Client: A leucine flanked by acidic residues sits in a loop of my target, a fibrinogen C-terminal domain-containing protein from Mytilus.

The target sequence: MRFDLRSLVFENGTLGTQFGHDAMWYCKRLGNSPTCLSSYTAFTVQRRYDGTVDFYRFWDDYKTGFGNIAGEHWLGNDNLHVILRQRSYQVRFDFEDFAGNTSYAVYSTLYVGDESTNYKLNLTGYYGTAGNSMVSTGGISLTGTMFSTRDRDNDLGEKNCAIIKGGAWWYHSCSLANINGLYSEKDSNRAVHWKLWRGKTGLKKTMMMIKPKP

My starting minibinder: NPKVERYIEYIRDRETPQDISNALFDFINYLHKNGLMSDEDYEKYLKMLKDGKLDTEAFFKAIRQ

Computed backbone of the complex, before any changes:
């Protein structure tokens, strides 16, 4: 694996603090138990902010993870599965456009299967300001779909959605969400975007974070 | 056809009658557009779906043949 899961859990306080507190720092400073650390641990699954890491990658890279854990990265679908099978998790997405506006989306339940399921997604419980681009009505829902990459077409579309969208995701035919797309300021079906927030206009920053349910 | 089986499992995961109906509509269109369903069967199944007469599991059995 590109990222050692034990290292991520041990150092998570420096990497997973976007939910407000550095949970690791908070527990260490107050002398809290190991249970406190596990209860406050958040993991950053994905980060974009400058386009320096290529996200148009193959299945094996999405499986094991890539990029820089303190910078732009994908955590790895195997690491994501191992974390999510241990207890119940919620997921938060933070977005910033190139004008400096921000928004967010939260799903109160996230689960992702192992590789034998093609990392099948279970996603429910939307709230936020960005719009429900992953489980939105209109006939497309990503819950129950499988992960696809440019070299592994597991989608429900006529053509490989990962190639069409320039990224990797739990594509149906295809998706209103494309955070692993090409880093670009311009409008594009292949750009990093969250369609219910800014259409296909490329986003400056994304962050996908998971945190245990309370 | 692995996409056919994938679609079947996706539809089975739907929880509400409306979500099932929407997914069946998308699936019928997918099958027809990809040459996996005749024009005659396409019209037949769309009518059955609109009329609320399309049994999901019977439909899956029919298209697997």
């Amino acid at each position: 694996m590109r990222f050692d899961l034990r290292s991520l859990v041990f150092e998570n306080g420096t990497l997973g603090t976007q939910f407000g507190h550095d949970a690791m720092w908070y527990c260490k400073r107050l002398g809290n138990s190991p249970t406190c650390l596990s209860s406050y641990t958040a993991f950053t699954v994905q980060r974009r902010y400058d386009g320096t890491v290529d996200f148009y990658r193959f299945w094996d890279d999405y499986k094991t993870g890539f990029g820089n854990i303190a910078g732009e990265h994908w955590l790895g679908n195997d690491n994501l599965h191992v974390i999510l099978r241990q207890r119940s998790y919620q997921v938060r997405f933070d977005f910033e456009d190139f004008a400096g506006n921000t928004s967010y989306a939260v799903y109160s339940t996230l689960y992702v299967g192992d590789e034998s399921t093609n990392y099948k997604l279970n996603l429910t419980g939307y709230y936020g300001t960005a719009g429900n681009s992953m489980v939105s009505t209109g006939g497309i829902s990503l819950t129950g779909t499988m992960f696809s990459t440019r070299d592994r077409d597991n989608d429900l579309g006529e053509k490989n959605c990962a190639i069409i969208k320039g990224g990797a995701w739990w594509y149906h035919s295809c998706s209103l969400a494309n955070i692993n797309g090409l880093y670009s300021e311009k409008d594009s079906n292949r750009a990093v975007h969250w369609k219910l927030w800014r259409g296909k206009t490329g986003l400056k920053k994304t962050m996908m974070m998971i945190k245990p349910k309370p | 056809n692995p996409k056919v089986e994938r679609y079947i499992e996706y539809i089975r995961d739907r929880e509400t009658p409306q979500d099932i109906s929407n997914a069946l509509f998308d699936f019928i269109n997918y099958l027809h557009k990809n040459g996996l369903m005749s024009d005659e069967d396409y019209e037949k199944y769309l009518k059955m779906l609109k009329d609320g007469k399309l049994d999901t599991e019977a439909f899956f059995k029919a298209i697997r043949q």

How do they meet?

Consultant: Every structure and binding effect here is computed, not measured. That leucine is the target's Leu156, and Arg6, Tyr7 and Tyr10 from the binder's first helix lie against it. The second helix reaches the target's Glu158. Each variant carries substitutions in the binder and is compared with the baseline, the best design so far.

Client: In the second helix, Tyr30 grazes the target's Leu156 and Gly157, and Asn34 grazes Glu158. Is binding preserved with Tyr30 to Phe and Asn34 to Met?

Consultant: Preserved and improved, the prediction says, so this becomes the baseline. Phe30 settles against Leu156 and Gly157, and Met34 against Glu158, while the binder's Lys33 loses its packing there. Less polar side chains probably fit this stretch better, though neither substitution can take the credit alone.

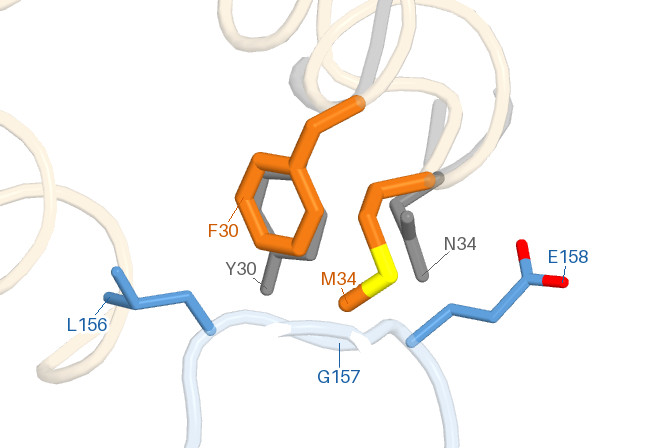
Tyr30 to Phe and Asn34 to Met beside Leu156, Gly157 and Glu158, with old side chains gray, new ones orange and target residues blue. These views use one predicted model apiece and draw its polar contacts as dashes; a bond that most other predictions lack is treated as absent in the text.

Client: The binder's loop residue Arg14 hydrogen-bonds to the target's Thr143 backbone, and Lys33 now just brushes Glu158. Compared with the baseline, does Arg14 to Glu with Lys33 to Arg improve binding?

Consultant: No, predicted binding declines sharply, and no reliable complex emerges. Glutamate cannot donate a hydrogen bond as arginine does, which may matter, but the substitutions aren't separated.

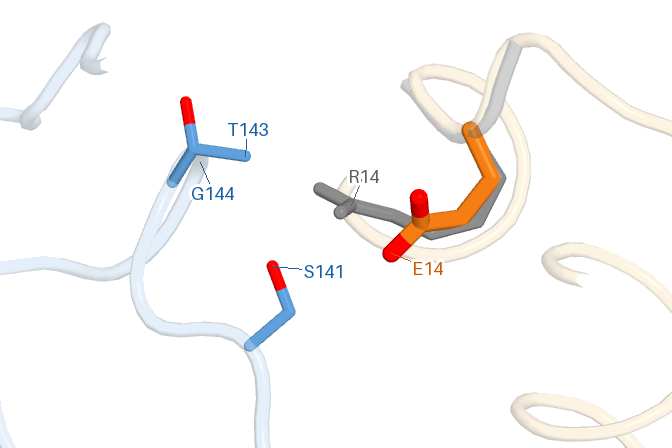
Arg14 to Glu, overlaid on the earlier pose near the target's Ser141, Thr143 and Gly144.

Client: With Arg14 at the target's Thr143 and Phe30 on Leu156 and Gly157, is Arg14 to Gln plus Phe30 to Tyr harmful or helpful?

Consultant: Harmful, in the prediction. Gln14 keeps the backbone hydrogen bond, and the binder gains some packing on Gly144 and Glu158, but Tyr30 only skims Leu156 and Gly157. That looser fit may be the cost, as may the loss of arginine's charge.

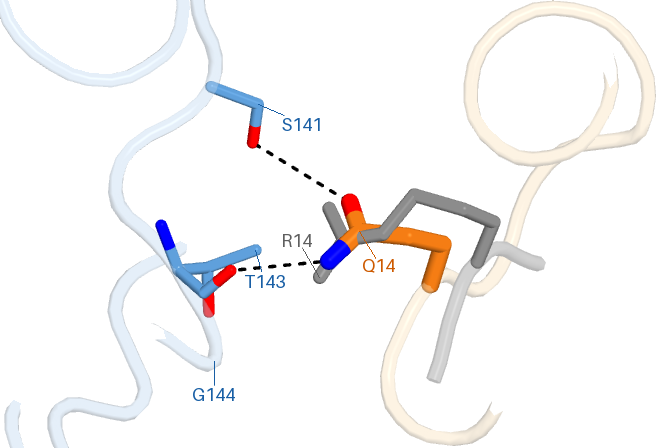
Arg14 to Gln beside the target's Ser141, Thr143 and Gly144.

Client: In the first helix, Lys3 forms salt bridges with the target's Asp153 and Asp155 and hydrogen-bonds to the Gly157 backbone. Is binding lost with Lys3 to Gly?

Consultant: Yes, computed binding declines. The binder adopts a different pose, with Gly3 scarcely reaching the target's Asn79. The lysine's positive charge likely helps position the helix on the acidic loop.

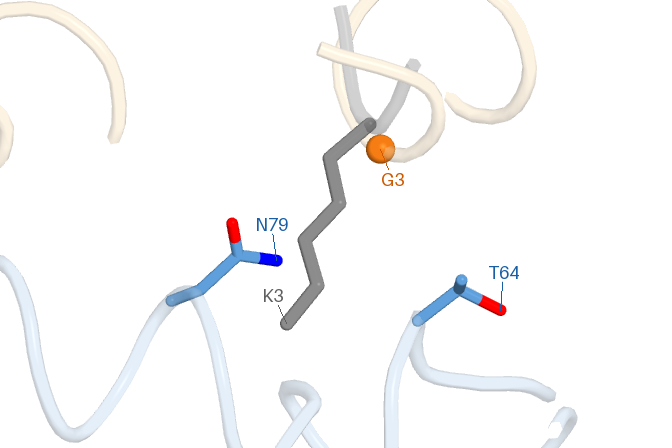
Lys3 to Gly, with the old binder overlaid on the new pose near the target's Thr64 and Asn79.

Client: A helical turn along, Arg6 rests on the target's Met146, Asn154 and Leu156. How is binding affected by Arg6 to Ser?

Consultant: Very negatively, by prediction, and the binder can't be placed with confidence. Serine is presumably too short to cover the surface that arginine spans.

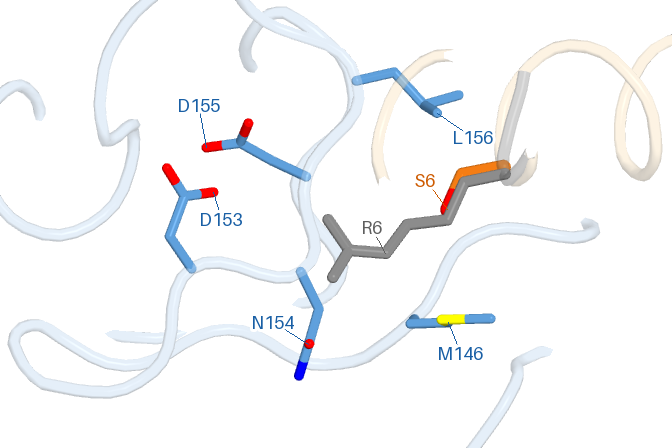
Arg6 to Ser, overlaid on the earlier pose near the target's Met146, Asn154 and Leu156.

Client: Asp26, in the second helix, has no consistent contact with the target. What happens if we go with Asp26 to Gln?

Consultant: Predicted binding improves greatly, and Gln26 joins the baseline. It hydrogen-bonds to the target's Gly139 backbone, as the binder's Asn22 now does too, while also meeting Gly138. The likely reason is that glutamine reaches farther and offers a hydrogen-bond donor that aspartate lacks.

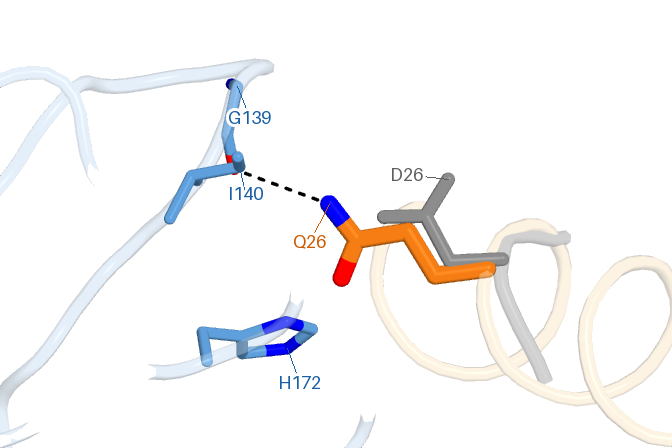
Asp26 to Gln beside the target's Gly139, Ile140 and His172.

Client: Phe30 lies against the target's Leu156 and Gly157. Is binding preserved in the Phe30 to His variant?

Consultant: No, it's predicted to be much reduced. His30 sits on Gly157 and Glu158, leaving Leu156, and the binder's Asn22 slips off Gly138. Taken with tyrosine's loose fit, this suggests the leucine favors a nonpolar ring here.

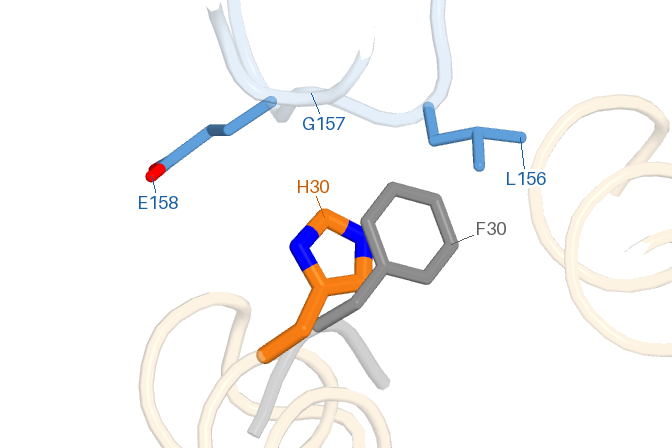
Phe30 to His beside the target's Leu156, Gly157 and Glu158.

Client: Arg6 covers the target's Met146, Asn154 and Leu156. Tyr10 hydrogen-bonds to the Ser141 backbone and nestles against Thr145, Leu156 and His172. Does Arg6 to Ser with Tyr10 to His improve on the baseline?

Consultant: No, modelled binding falls steeply, with no dependable pose. Ser6 does that by itself, so this says little about His10.

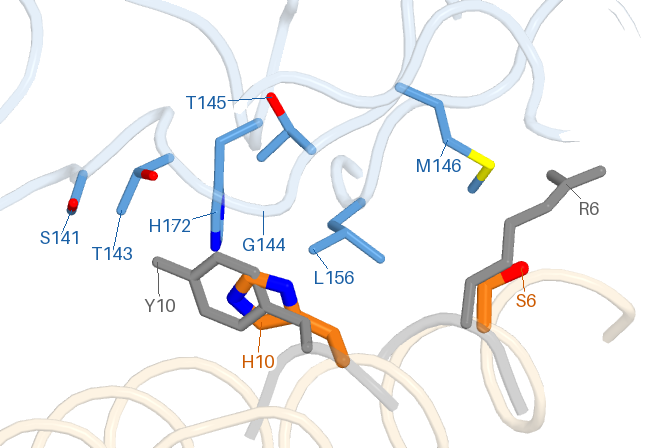
Tyr10 to His and Arg6 to Ser near the target's Ser141, Met146, Leu156 and His172.

Client: Tyr10 and Arg14 bond to the target's backbone at Ser141 and Thr143, respectively. Is Tyr10 to Lys with Arg14 to Gln harmful or helpful?

Consultant: Very harmful, as computed, and the binder's position becomes uncertain. Losing the aromatic ring is a plausible cause, though Gln14 may contribute.

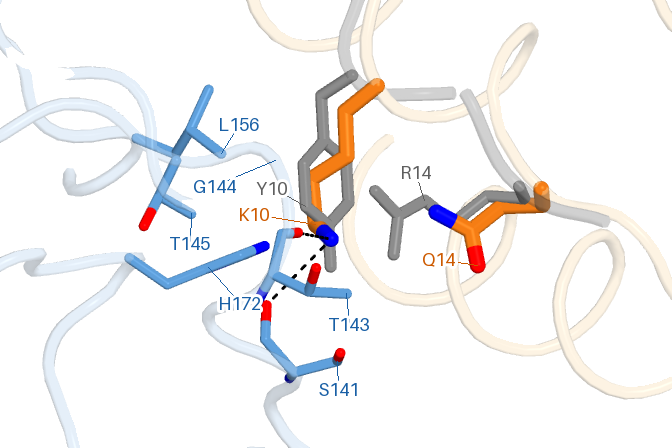
Tyr10 to Lys and Arg14 to Gln near the target's Ser141, Thr143, Leu156 and His172.

Client: Given that Tyr10 links the target's Ser141, Thr145, Leu156 and His172, is binding lost with Tyr10 to His alone?

Consultant: Yes, expected binding drops a long way. His10 still touches Leu156 and His172, but gives up the Ser141 hydrogen bond and the Thr145 contact. The smaller ring seems unable to span these loops.

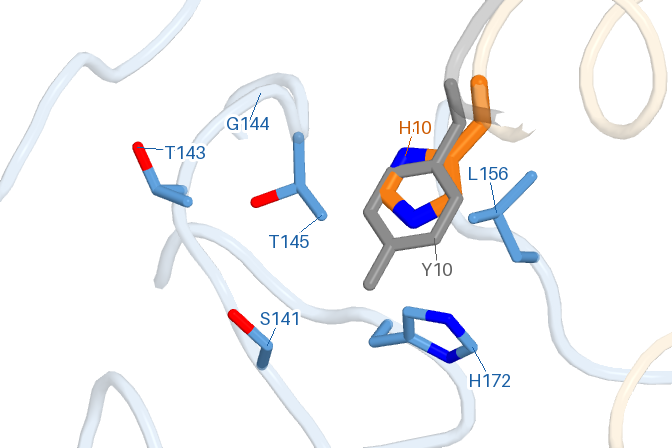
Tyr10 to His beside the target's Ser141, Thr145, Leu156 and His172.

Client: Arg6 contacts the target's Met146, Asn154 and Leu156, and Tyr7 leans on Leu156 and His172. How is binding affected by Arg6 to Lys with Tyr7 to Arg?

Consultant: Negatively, according to the prediction. Lys6 retains only Asn154, while Arg7 stays on Leu156 and bonds to its backbone but loses His172. Elsewhere, the binder's Lys3 gains packing on Asp155 and its Asn22 leaves Gly138. Positive charge alone may not replace the original side chains' coverage, but either substitution could be responsible.

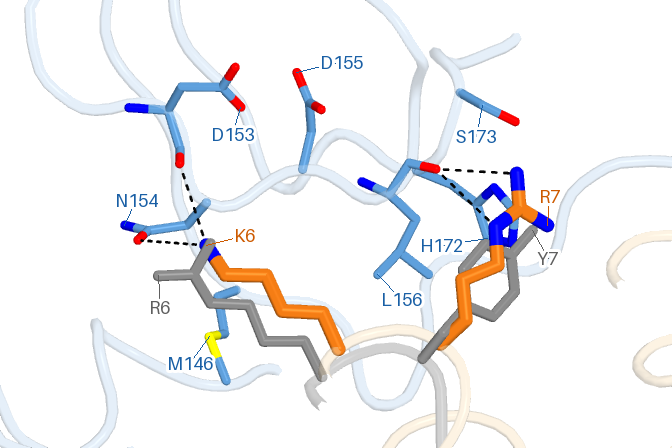
Arg6 to Lys and Tyr7 to Arg beside the target's Met146, Asn154, Leu156 and His172.

Client: What happens if we go with Tyr10 to Leu, replacing the side chain that bonds to the target's Ser141 and touches Thr145, Leu156 and His172?

Consultant: Modelled binding gets far weaker. Leu10 meets only Gly144. New hydrogen bonds from the binder's Tyr7 and Arg14, to the Leu156 and Ser141 backbones, don't compensate. The position appears to need tyrosine's reach and hydroxyl, beyond simple hydrophobicity.

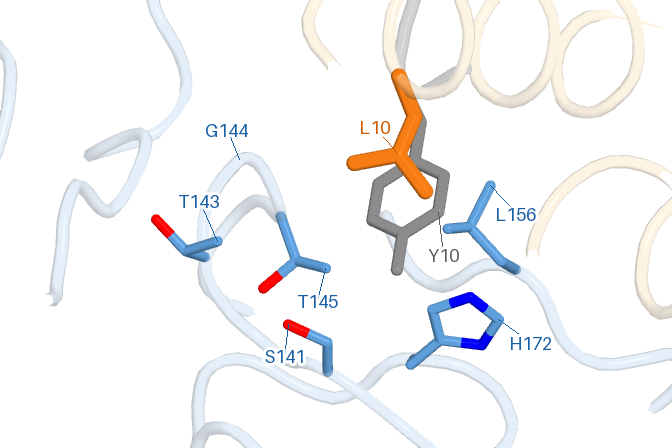
Tyr10 to Leu beside the target's Ser141, Gly144, Leu156 and His172.

Client: Tyr7 rests against the target's Leu156 and His172. Is binding preserved in the Tyr7 to Trp variant?

Consultant: Preserved and improved, as modelled, so Trp7 enters the baseline. It keeps both contacts and adds a hydrogen bond to the Leu156 backbone. Arg7 makes such a bond too, in a variant that fares worse, so the benefit may lie in combining it with broad aromatic packing.

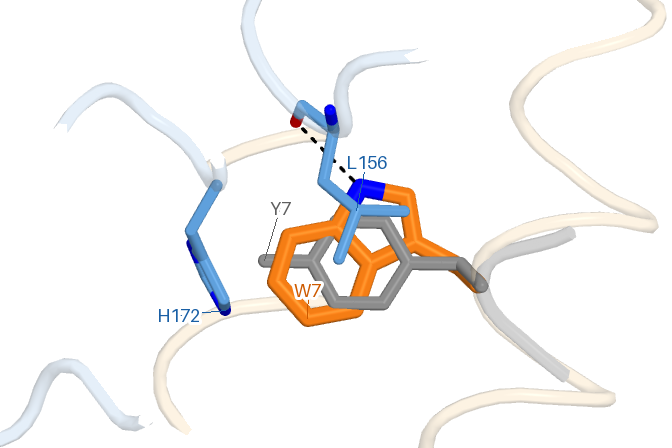
Tyr7 to Trp beside the target's Leu156 and His172.

Client: Lys3 engages the target's Asp153, Asp155 and Gly157, and Asn22, in the second helix, bonds to the Gly139 backbone. Against the baseline, does Lys3 to Leu with Asn22 to Thr improve binding?

Consultant: No, predicted binding declines severely, without a trustworthy pose. Leucine cannot form salt bridges, which fits the Gly3 result, though Thr22 may add to the damage.

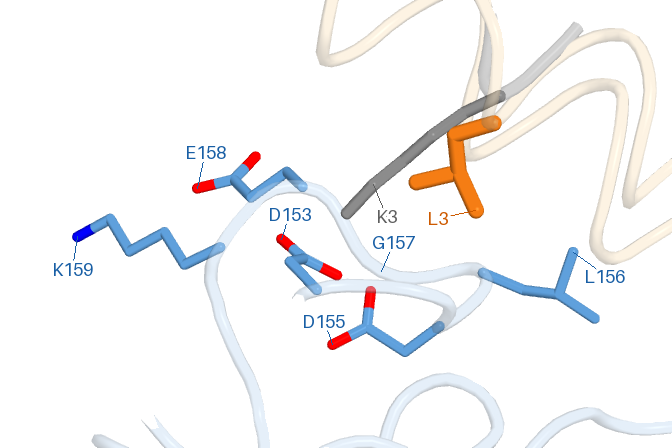
Lys3 to Leu, overlaid on the earlier pose near the target's Asp153, Asp155 and Gly157.

Client: Tyr10 still reaches from the target's Leu156 to Ser141, and Arg14 holds the Thr143 backbone. Is Tyr10 to Pro with Arg14 to Glu harmful or helpful?

Consultant: Very harmful, the computation suggests, with no convincing placement. Proline removes the aromatic ring and may distort the helix, while glutamate reverses a charge. Their shares can't be told apart.

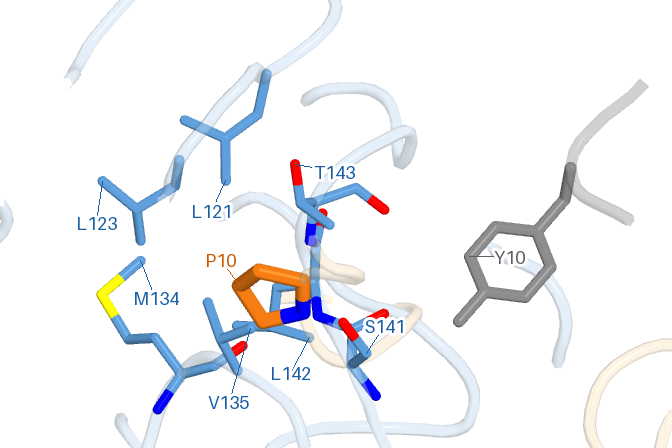
Tyr10 to Pro, overlaid on the earlier pose near the target's Ser141, Leu142 and Thr143.

Client: Which design ranks highest overall?

Consultant: The one combining Trp7, Gln26, Phe30 and Met34, which is predicted to bind far better than the start, with a confidently modelled interface.

Its sequence: NPKVERWIEYIRDRETPQDISNALFQFINFLHKMGLMSDEDYEKYLKMLKDGKLDTEAFFKAIRQ

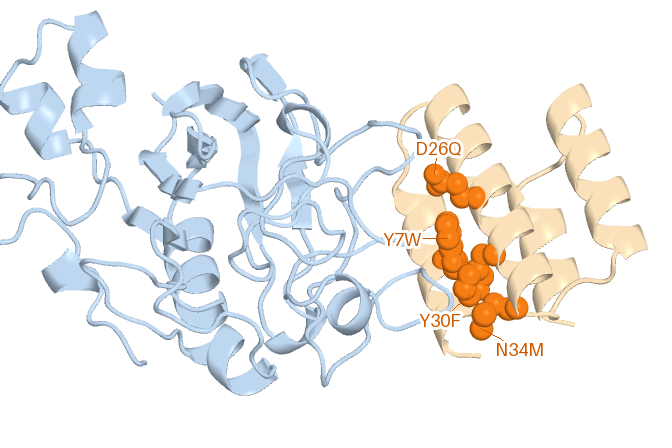
The whole final complex, with the target pale blue, the binder pale orange and side chains that differ from the start as orange spheres.

Client: What does this target want from a binder?

Consultant: The predictions favor surrounding its Leu156 with large side chains while hydrogen-bonding to the backbone of nearby loops. On the binder's first helix, that means tyrosine at 10 reaching Ser141, tryptophan at 7 against Leu156 and His172, a long arginine at 6, and a positive lysine at 3 for Asp153 and Asp155. On the second, they favor glutamine at 26, joining Asn22 at the target's Gly139, and nonpolar phenylalanine at 30, accompanied by methionine at 34.

The binder's Arg14 bonds to Thr143, and its Asp13 and Lys33 form salt bridges with Lys120 and Glu158, though no variant isolates their value. The predictions argue against shortening position 6 to serine, removing the charge at 3, putting a polar ring at 30, or trading away the tyrosine at 10.